Side-chain swaps in a minibinder against biotin carboxyl carrier protein

The target was the biotin carboxyl carrier protein of bacterial acetyl-CoA carboxylase.

Target sequence: MLWRKNMPEKKGLDMDILKEIIKIMKENDLSEICIEQGGLKIQVKQGYTQPTHAVYNVPIQTIPEKAHATAETQITEDSSVFISSPLVGTFYESPKPGEEPFVKVGDSVKTGQVICIIEAMKIMNEITADMDCEILEILVKNGQSVECEQPLFRVRPKA

Starting binder: QIRVRLRFKEDTPAQRILKKFADQFDEILNDEEKRKEFQRFLMSLRKKYGVSRKEYRRINRIAIRLFEILQ

Modelled complex:
Amino acid sequence: MLWRKNMPEKKGLDMDILKEIIKIMKENDLSEICIEQGGLKIQVKQGYTQPTHAVYNVPIQTIPEKAHATAETQITEDSSVFISSPLVGTFYESPKPGEEPFVKVGDSVKTGQVICIIEAMKIMNEITADMDCEILEILVKNGQSVECEQPLFRVRPKA
Amino acid sequence: QIRVRLRFKEDTPAQRILKKFADQFDEILNDEEKRKEFQRFLMSLRKKYGVSRKEYRRINRIAIRLFEILQ
């Protein structure tokens, strides 16, 4: 049984969808999105001279103090690297709900071995290791949404 | 049947790639093999087409989030 067997019913165009479209436009420098479905047309154009949302709620929660804590600039080389997501999507640790994860911390994996699934656009993409390595840390949780190039695993390469 | 058109502020590699996505959006939405083909294309952008990391993340985000919103 796959993780996402039941799909929700498709929704028509509404105000919640419009808000998400506007967010996509602003975050990605689009000037226009036009969507037509069933005789309904939504056309959103980005207006002139809108103050950018320069209000980042970047959670710079007094980052300087935290950065100071790490800013001993003592970089401890541990020869680890990250394996990152190739797509925006959802991380799954196992092939089906209730099954054992593909990998666990401490496991050795070989090139080509499946280590997780990234589900995107309702396609389950098996992610394989591109090198022989040891899993040092799993940085995401089962079912977590991930961004493109977000680190998923910290690993130690094996020559 | 759903039609999508996208326009960007500037002419960028992302514009050309996402125009293809938009032109094929209804097929991608309704045909699993077209979705797989498009995802393989997305995953090849860095290596095969030399798209920068920033543009790669941007293209990926737009395509997948529009799919999620409009599915």

Every structure and binding effect described here was computed, and none was measured.

1. The first variant, p.Gln71Pro, replaced the binder's terminal residue, which hydrogen-bonded to target Lys122. Computed binding went down. Proline lay against target Gly12 and Leu13 instead, and binder Ile69 left target Ile17. The new contacts apparently could not repay the lost ones, and the starting binder remained the working design.

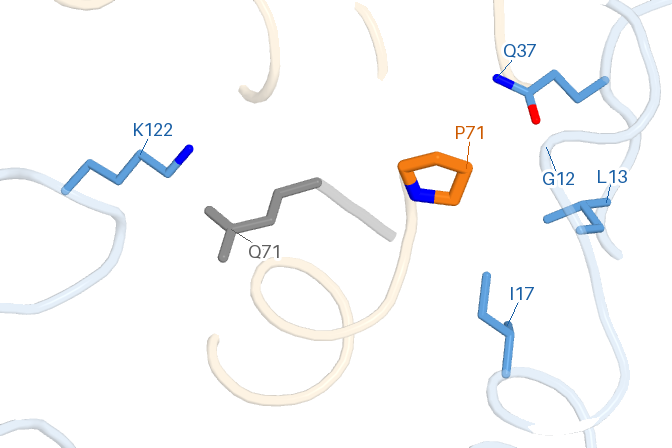
The p.Gln71Pro swap near target Gly12, Leu13 and Lys122, with the old side chain gray, the new one orange and target residues blue. Throughout, dashed lines are the polar contacts of just the one model drawn; some don't hold up in repeat predictions, and the text doesn't count them.

2. Next came p.Arg3Glu, p.Leu29Ile and p.Gln39Glu. Arg3 paired backbones with target Glu36, and Leu29 had no lasting target contact. Gln39, in the second helix, touched target Met121 and Ile123 and hydrogen-bonded to Asn125 and the Ala120 backbone. The predicted effect was negative. Glu3 brought like charge beside Glu36, and Glu39, normally unable to donate a hydrogen bond, lost the one to Ala120. Either could have contributed.

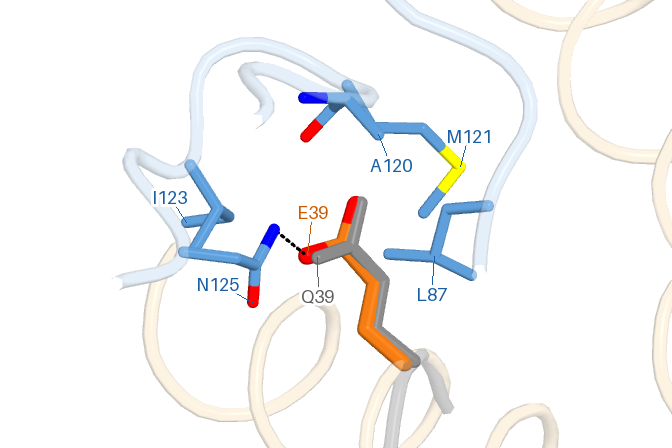
The p.Gln39Glu swap with target Ala120, Met121, Ile123 and Asn125.

3. In the third helix, p.Tyr56His replaced a ring that touched target Cys148 and Glu149 and hydrogen-bonded to the Pro86 backbone. This was predicted to improve binding. Histidine kept those contacts, nestled against Pro86 and added a hydrogen bond to Glu149, although binder Arg57 lost its salt bridge there. The smaller ring, with two nitrogens, probably suited this polar spot better. This became the working design.

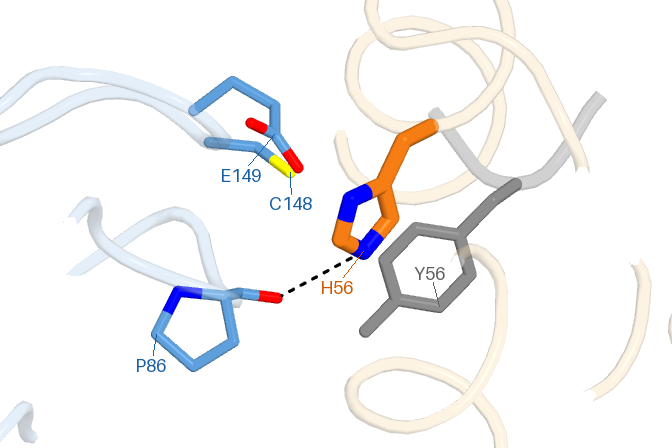
The p.Tyr56His swap with target Pro86, Cys148 and Glu149.

4. The swap p.Gln39Asn shortened the amide that reached target Ala120, Met121, Ile123 and Asn125. Computed binding hardly moved. Asparagine kept both hydrogen bonds and traded contact with Met121 and Ile123 for Leu87, suggesting that the amide mattered more than its reach. The working design kept glutamine.

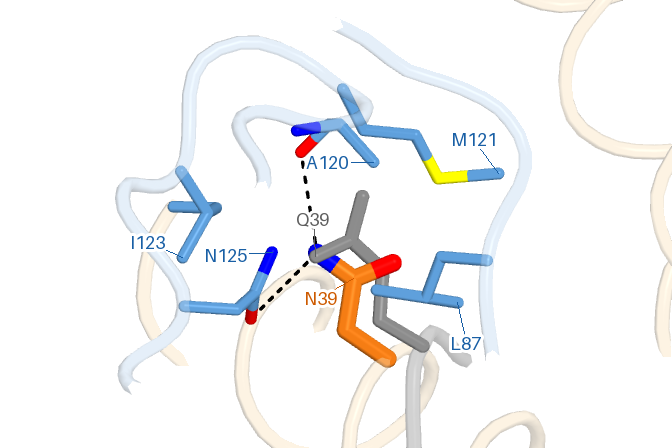
The p.Gln39Asn swap with target Leu87, Ala120 and Asn125.

5. Then p.Gln39Asn returned with p.Arg5Tyr and p.Leu42Gln. Arg5 paired backbones with target Cys34, and Leu42 rested on target Leu87. The combination was predicted to impair binding. Tyr5 kept the pairing, and Gln42 still met Leu87. Since Asn39 alone had been neutral, suspicion fell on the other swaps, perhaps on setting a polar amide against a leucine.

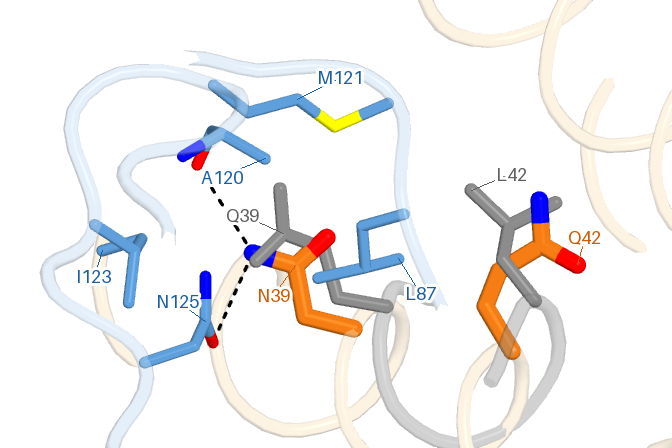
The p.Gln39Asn and p.Leu42Gln swaps near target Leu87 and Asn125.

6. With p.Phe67Glu, an acid replaced the third-helix ring lying against target Met121. Computed binding went down. Glutamate still reached Met121, but binder Ile64 no longer did. A charged group was probably a poor cover for the greasy methionine.

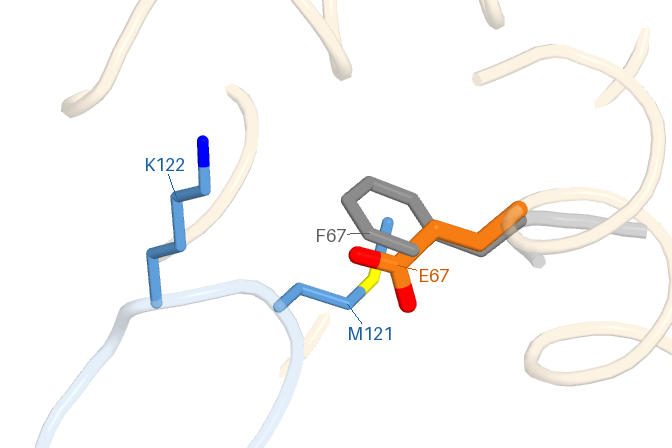
The p.Phe67Glu swap with target Met121 and Lys122.

7. The next variant combined p.Phe38Trp, p.Gln39Lys and p.Ile64Val. All three original residues touched target Met121, with Gln39 also supplying its hydrogen bonds and Ile64 reaching target Val88. The predicted effect was strongly negative. Val64 kept its partners, but Trp38 had no stable target contact and Lys39 met only Leu87. Disruption around Met121, including the loss of both hydrogen bonds, was the likely cause.

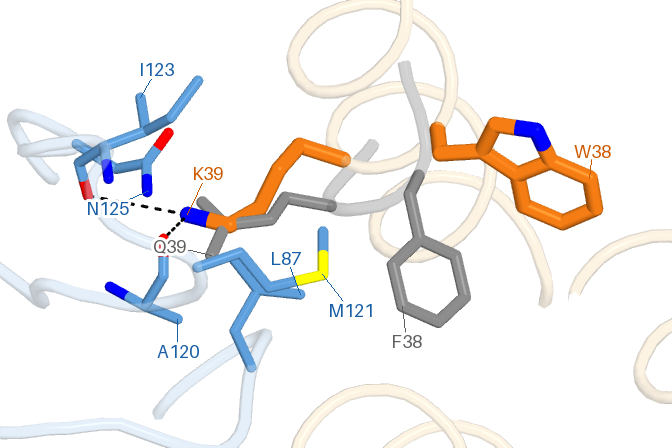
The p.Gln39Lys and p.Phe38Trp swaps near target Leu87, Ala120, Met121 and Asn125.

8. Here p.Phe38Leu accompanied p.Arg46Ser and p.Ile69Met. Phe38 touched target Met121, Arg46 formed a salt bridge with Glu149, and Ile69 met Ile17 and Glu20 on the target's helix. Computed binding fell sharply. Met69 gained target Ile21 and Ile24 and Leu38 still reached Met121, but Ser46 lost the bridge, and binder Gln39 let go of Ala120 and Ile123. Those losses along the second helix plausibly outweighed the gains.

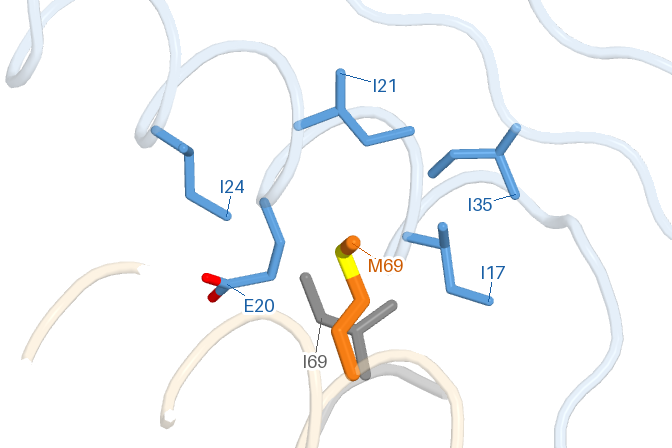
The p.Ile69Met swap with target Ile17, Glu20, Ile21 and Ile24.

9. The swaps p.Arg3Lys, p.Arg46Lys and p.His56Gln altered the strand residue paired with target Glu36 and two partners of target Glu149, with His56 also holding Pro86 and Cys148. They were predicted to impair binding severely. Lys3 kept its pairing, whereas Lys46 and Gln56 only grazed Glu149. Similar charge or polarity apparently could not replace the geometry of the arginine and the ring.

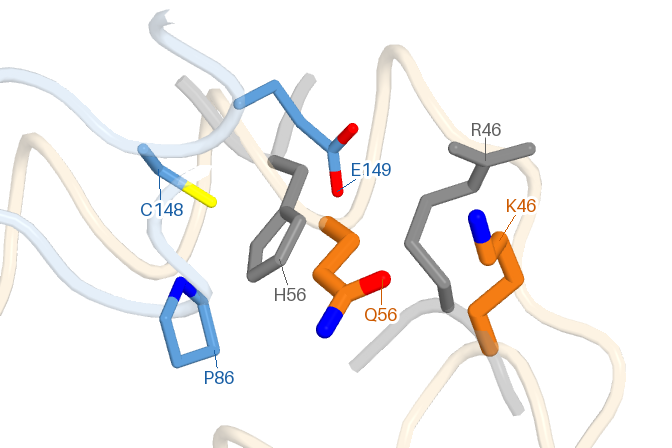
The p.His56Gln and p.Arg46Lys swaps with target Pro86, Cys148 and Glu149.

10. The third helix then received p.Arg65Glu, p.Phe67Met and p.Ile69Met. Arg65 formed salt bridges with target Glu20 and Glu27, Phe67 covered Met121, and Ile69 met Ile17 and Glu20. Computed binding went down steeply. Both methionines found hydrophobic partners, but Glu65 lost the bridges and faced Glu20 with like charge. That reversal was the most obvious suspect, though it was not tested alone.

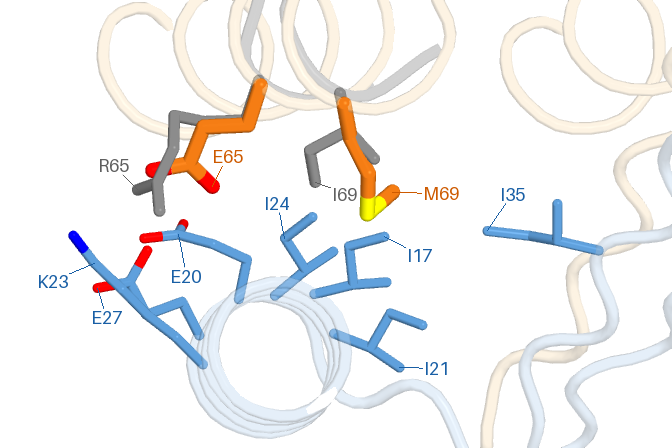
The p.Ile69Met and p.Arg65Glu swaps with target Ile17, Glu20, Ile21 and Glu27.

11. Another variant joined p.Arg35Tyr, p.Phe38Tyr and p.Arg58Gln. Arg35 and Phe38 both touched target Met121, while Arg58 met target Asn28 and formed a salt bridge with Asp29. The predicted effect was large and negative. Tyr35 preserved the arginine's contacts, including a hydrogen bond to the Met121 backbone, but Tyr38 scarcely reached that residue. Gln58 exchanged the bridge for a hydrogen bond to the Asn28 backbone. Looser packing and the missing charge may both have counted.

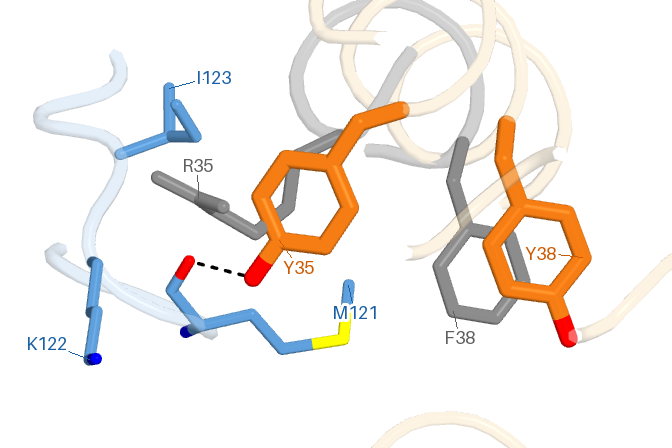
The p.Arg35Tyr and p.Phe38Tyr swaps with target Met121 and Ile123.

12. Three amides entered through p.Arg7Gln, p.Leu42Gln and p.Phe67Asn. Arg7 paired backbones with target Ser31 and Glu32 and formed a salt bridge with the latter, while Leu42 and Phe67 covered target Leu87 and Met121. Computed binding dropped heavily. The binder could not be placed reliably, so its new contacts were unknown. Making two hydrophobic contacts polar at once was a plausible cause.

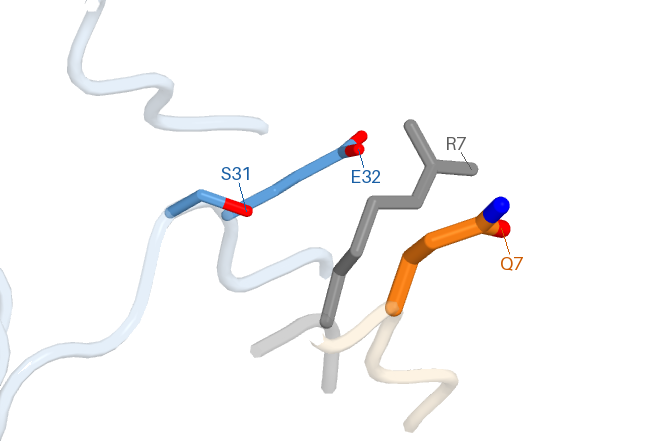
The p.Arg7Gln swap near target Ser31 and Glu32, with the variant laid onto the earlier design's pose.

13. The single swap p.Ile69Leu reshaped the side chain facing target Ile17 and Glu20. The predicted effect was negligible. Leucine kept both contacts and added Ile21, so either isomer seemed adequate against this helix. Isoleucine stayed.

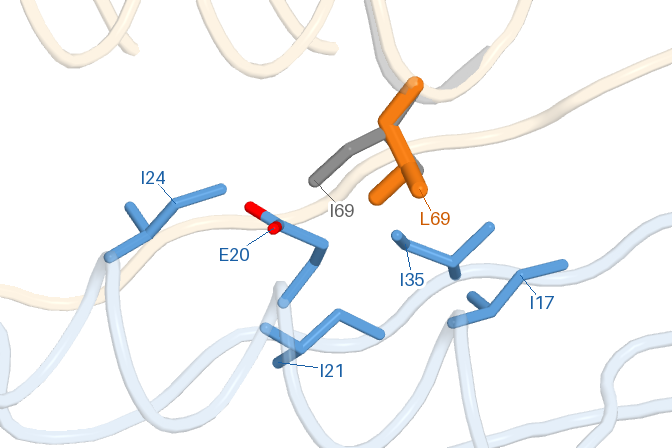
The p.Ile69Leu swap with target Ile17, Glu20 and Ile21.

14. Then came p.Leu6Arg, p.Arg7Glu and p.Phe38Met. Leu6 lay against target Leu30 and Ile33, Arg7 held Ser31 and Glu32, and Phe38 touched Met121. This was predicted to impair binding greatly. Met38 kept its contact, but the binder shifted, Arg6 and Glu7 only brushed the target, and the original strand pairing came apart. A charge at a hydrophobic site and an acid near Glu32 probably unsettled the strand.

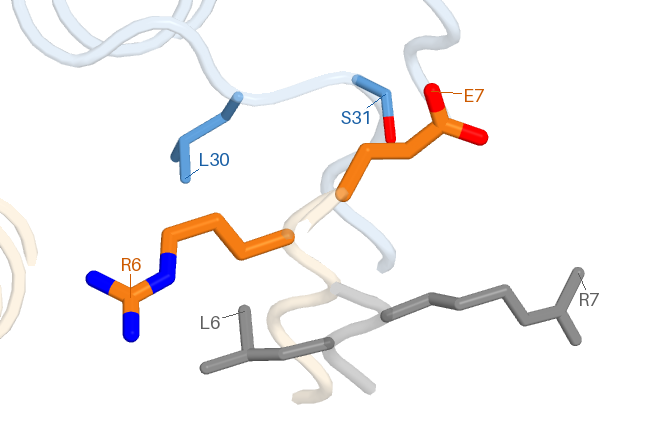
The p.Arg7Glu and p.Leu6Arg swaps near target Leu30 and Ser31, with the old binder laid onto the new pose.

15. The next variant carried p.Gln1Ser, p.Lys9Pro and p.Phe67Trp. Gln1 skimmed target Glu36 through Gly38, Lys9 in the loop after the strand touched target Tyr48, and Phe67 covered Met121. Computed binding went up. Ser1 stayed peripheral, Pro9 settled against target Asp29 and Leu30, and Trp67 spanned Met121 and Lys122. A stiffer loop or a broader ring could explain the gain, but neither was isolated. All three swaps entered the working design.

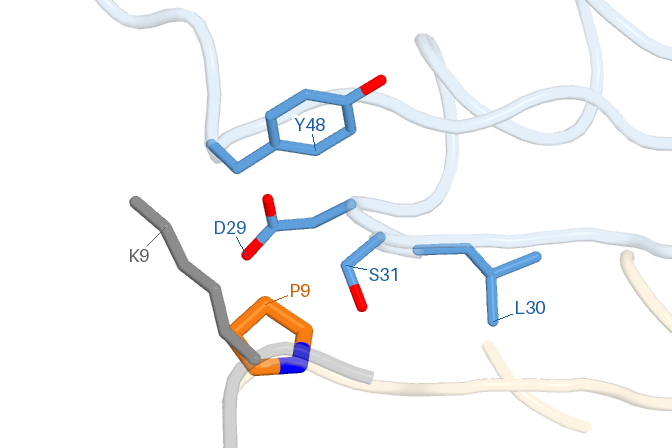
The p.Lys9Pro swap with target Asp29, Leu30 and Tyr48.

16. On that background, p.Arg3Lys replaced an arginine holding target Glu36 through both backbone pairing and a salt bridge. Computed binding was essentially unchanged. Lysine kept the pairing without the bridge, suggesting that the bridge added little. Arginine was retained.

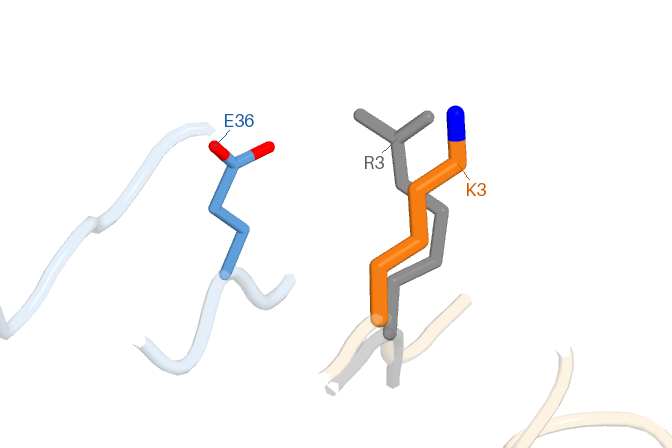
The p.Arg3Lys swap with target Glu36.

17. The swaps p.Arg7Ser, p.Arg57Ile and p.Ile64His altered residues touching, respectively, target Ser31 and Glu32, Cys148 and Glu149, and Val88 and Met121. The predicted effect was about neutral. Ser7 kept the backbone pairing and replaced the salt bridge with a hydrogen bond, Ile57 kept both partners, and His64 retained only Val88. These sites seemed tolerant, although opposing effects might have cancelled. The working design stayed as it was.

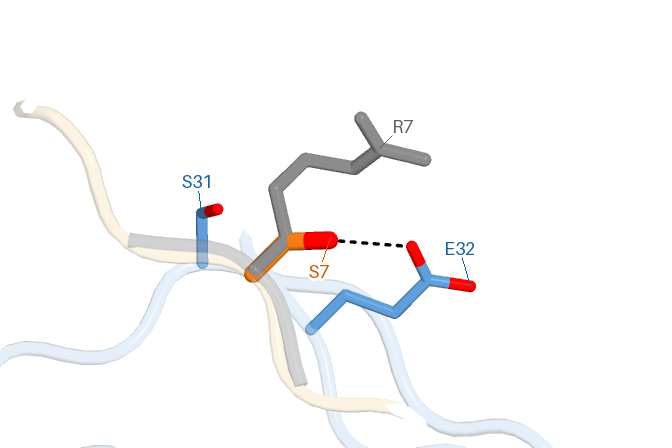
The p.Arg7Ser swap with target Ser31 and Glu32.

The best design was therefore variant 15, carrying p.Gln1Ser, p.Lys9Pro, p.Tyr56His and p.Phe67Trp. Its predicted binding was far better than the start's, and its interface was modelled with confidence.

Final binder: SIRVRLRFPEDTPAQRILKKFADQFDEILNDEEKRKEFQRFLMSLRKKYGVSRKEHRRINRIAIRLWEILQ

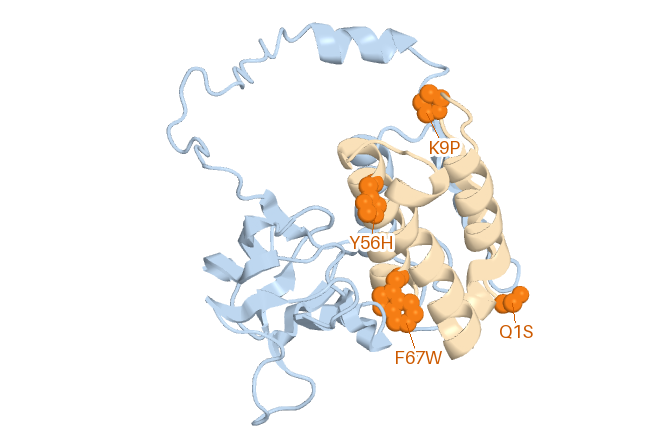
The final complex, with the target pale blue, the binder pale orange and side chains that differ from the start as orange spheres.

Overall, the predictions favored a binder strand paired with target Ser31 through Glu36, with hydrophobic Leu6 and some freedom at positions 3 and 7. Over target Leu87 and Met121, they favored binder Leu42, Phe38 and a large aromatic at 67, with an uncharged amide at 39 for Ala120 and Asn125. Every variant that replaced Phe38 had much poorer computed binding, though each carried other swaps too.

Between target Pro86 and Glu149, histidine at binder position 56 gave the only gain traceable to a single swap. Against the target's helix, the predictions favored Arg65 near Glu20 and isoleucine or leucine at 69, and Pro9 fitted beside target Leu30. They argued against acids facing the target's glutamates, polar replacements at binder positions 6, 42 and 67, and proline at the binder's C-terminus.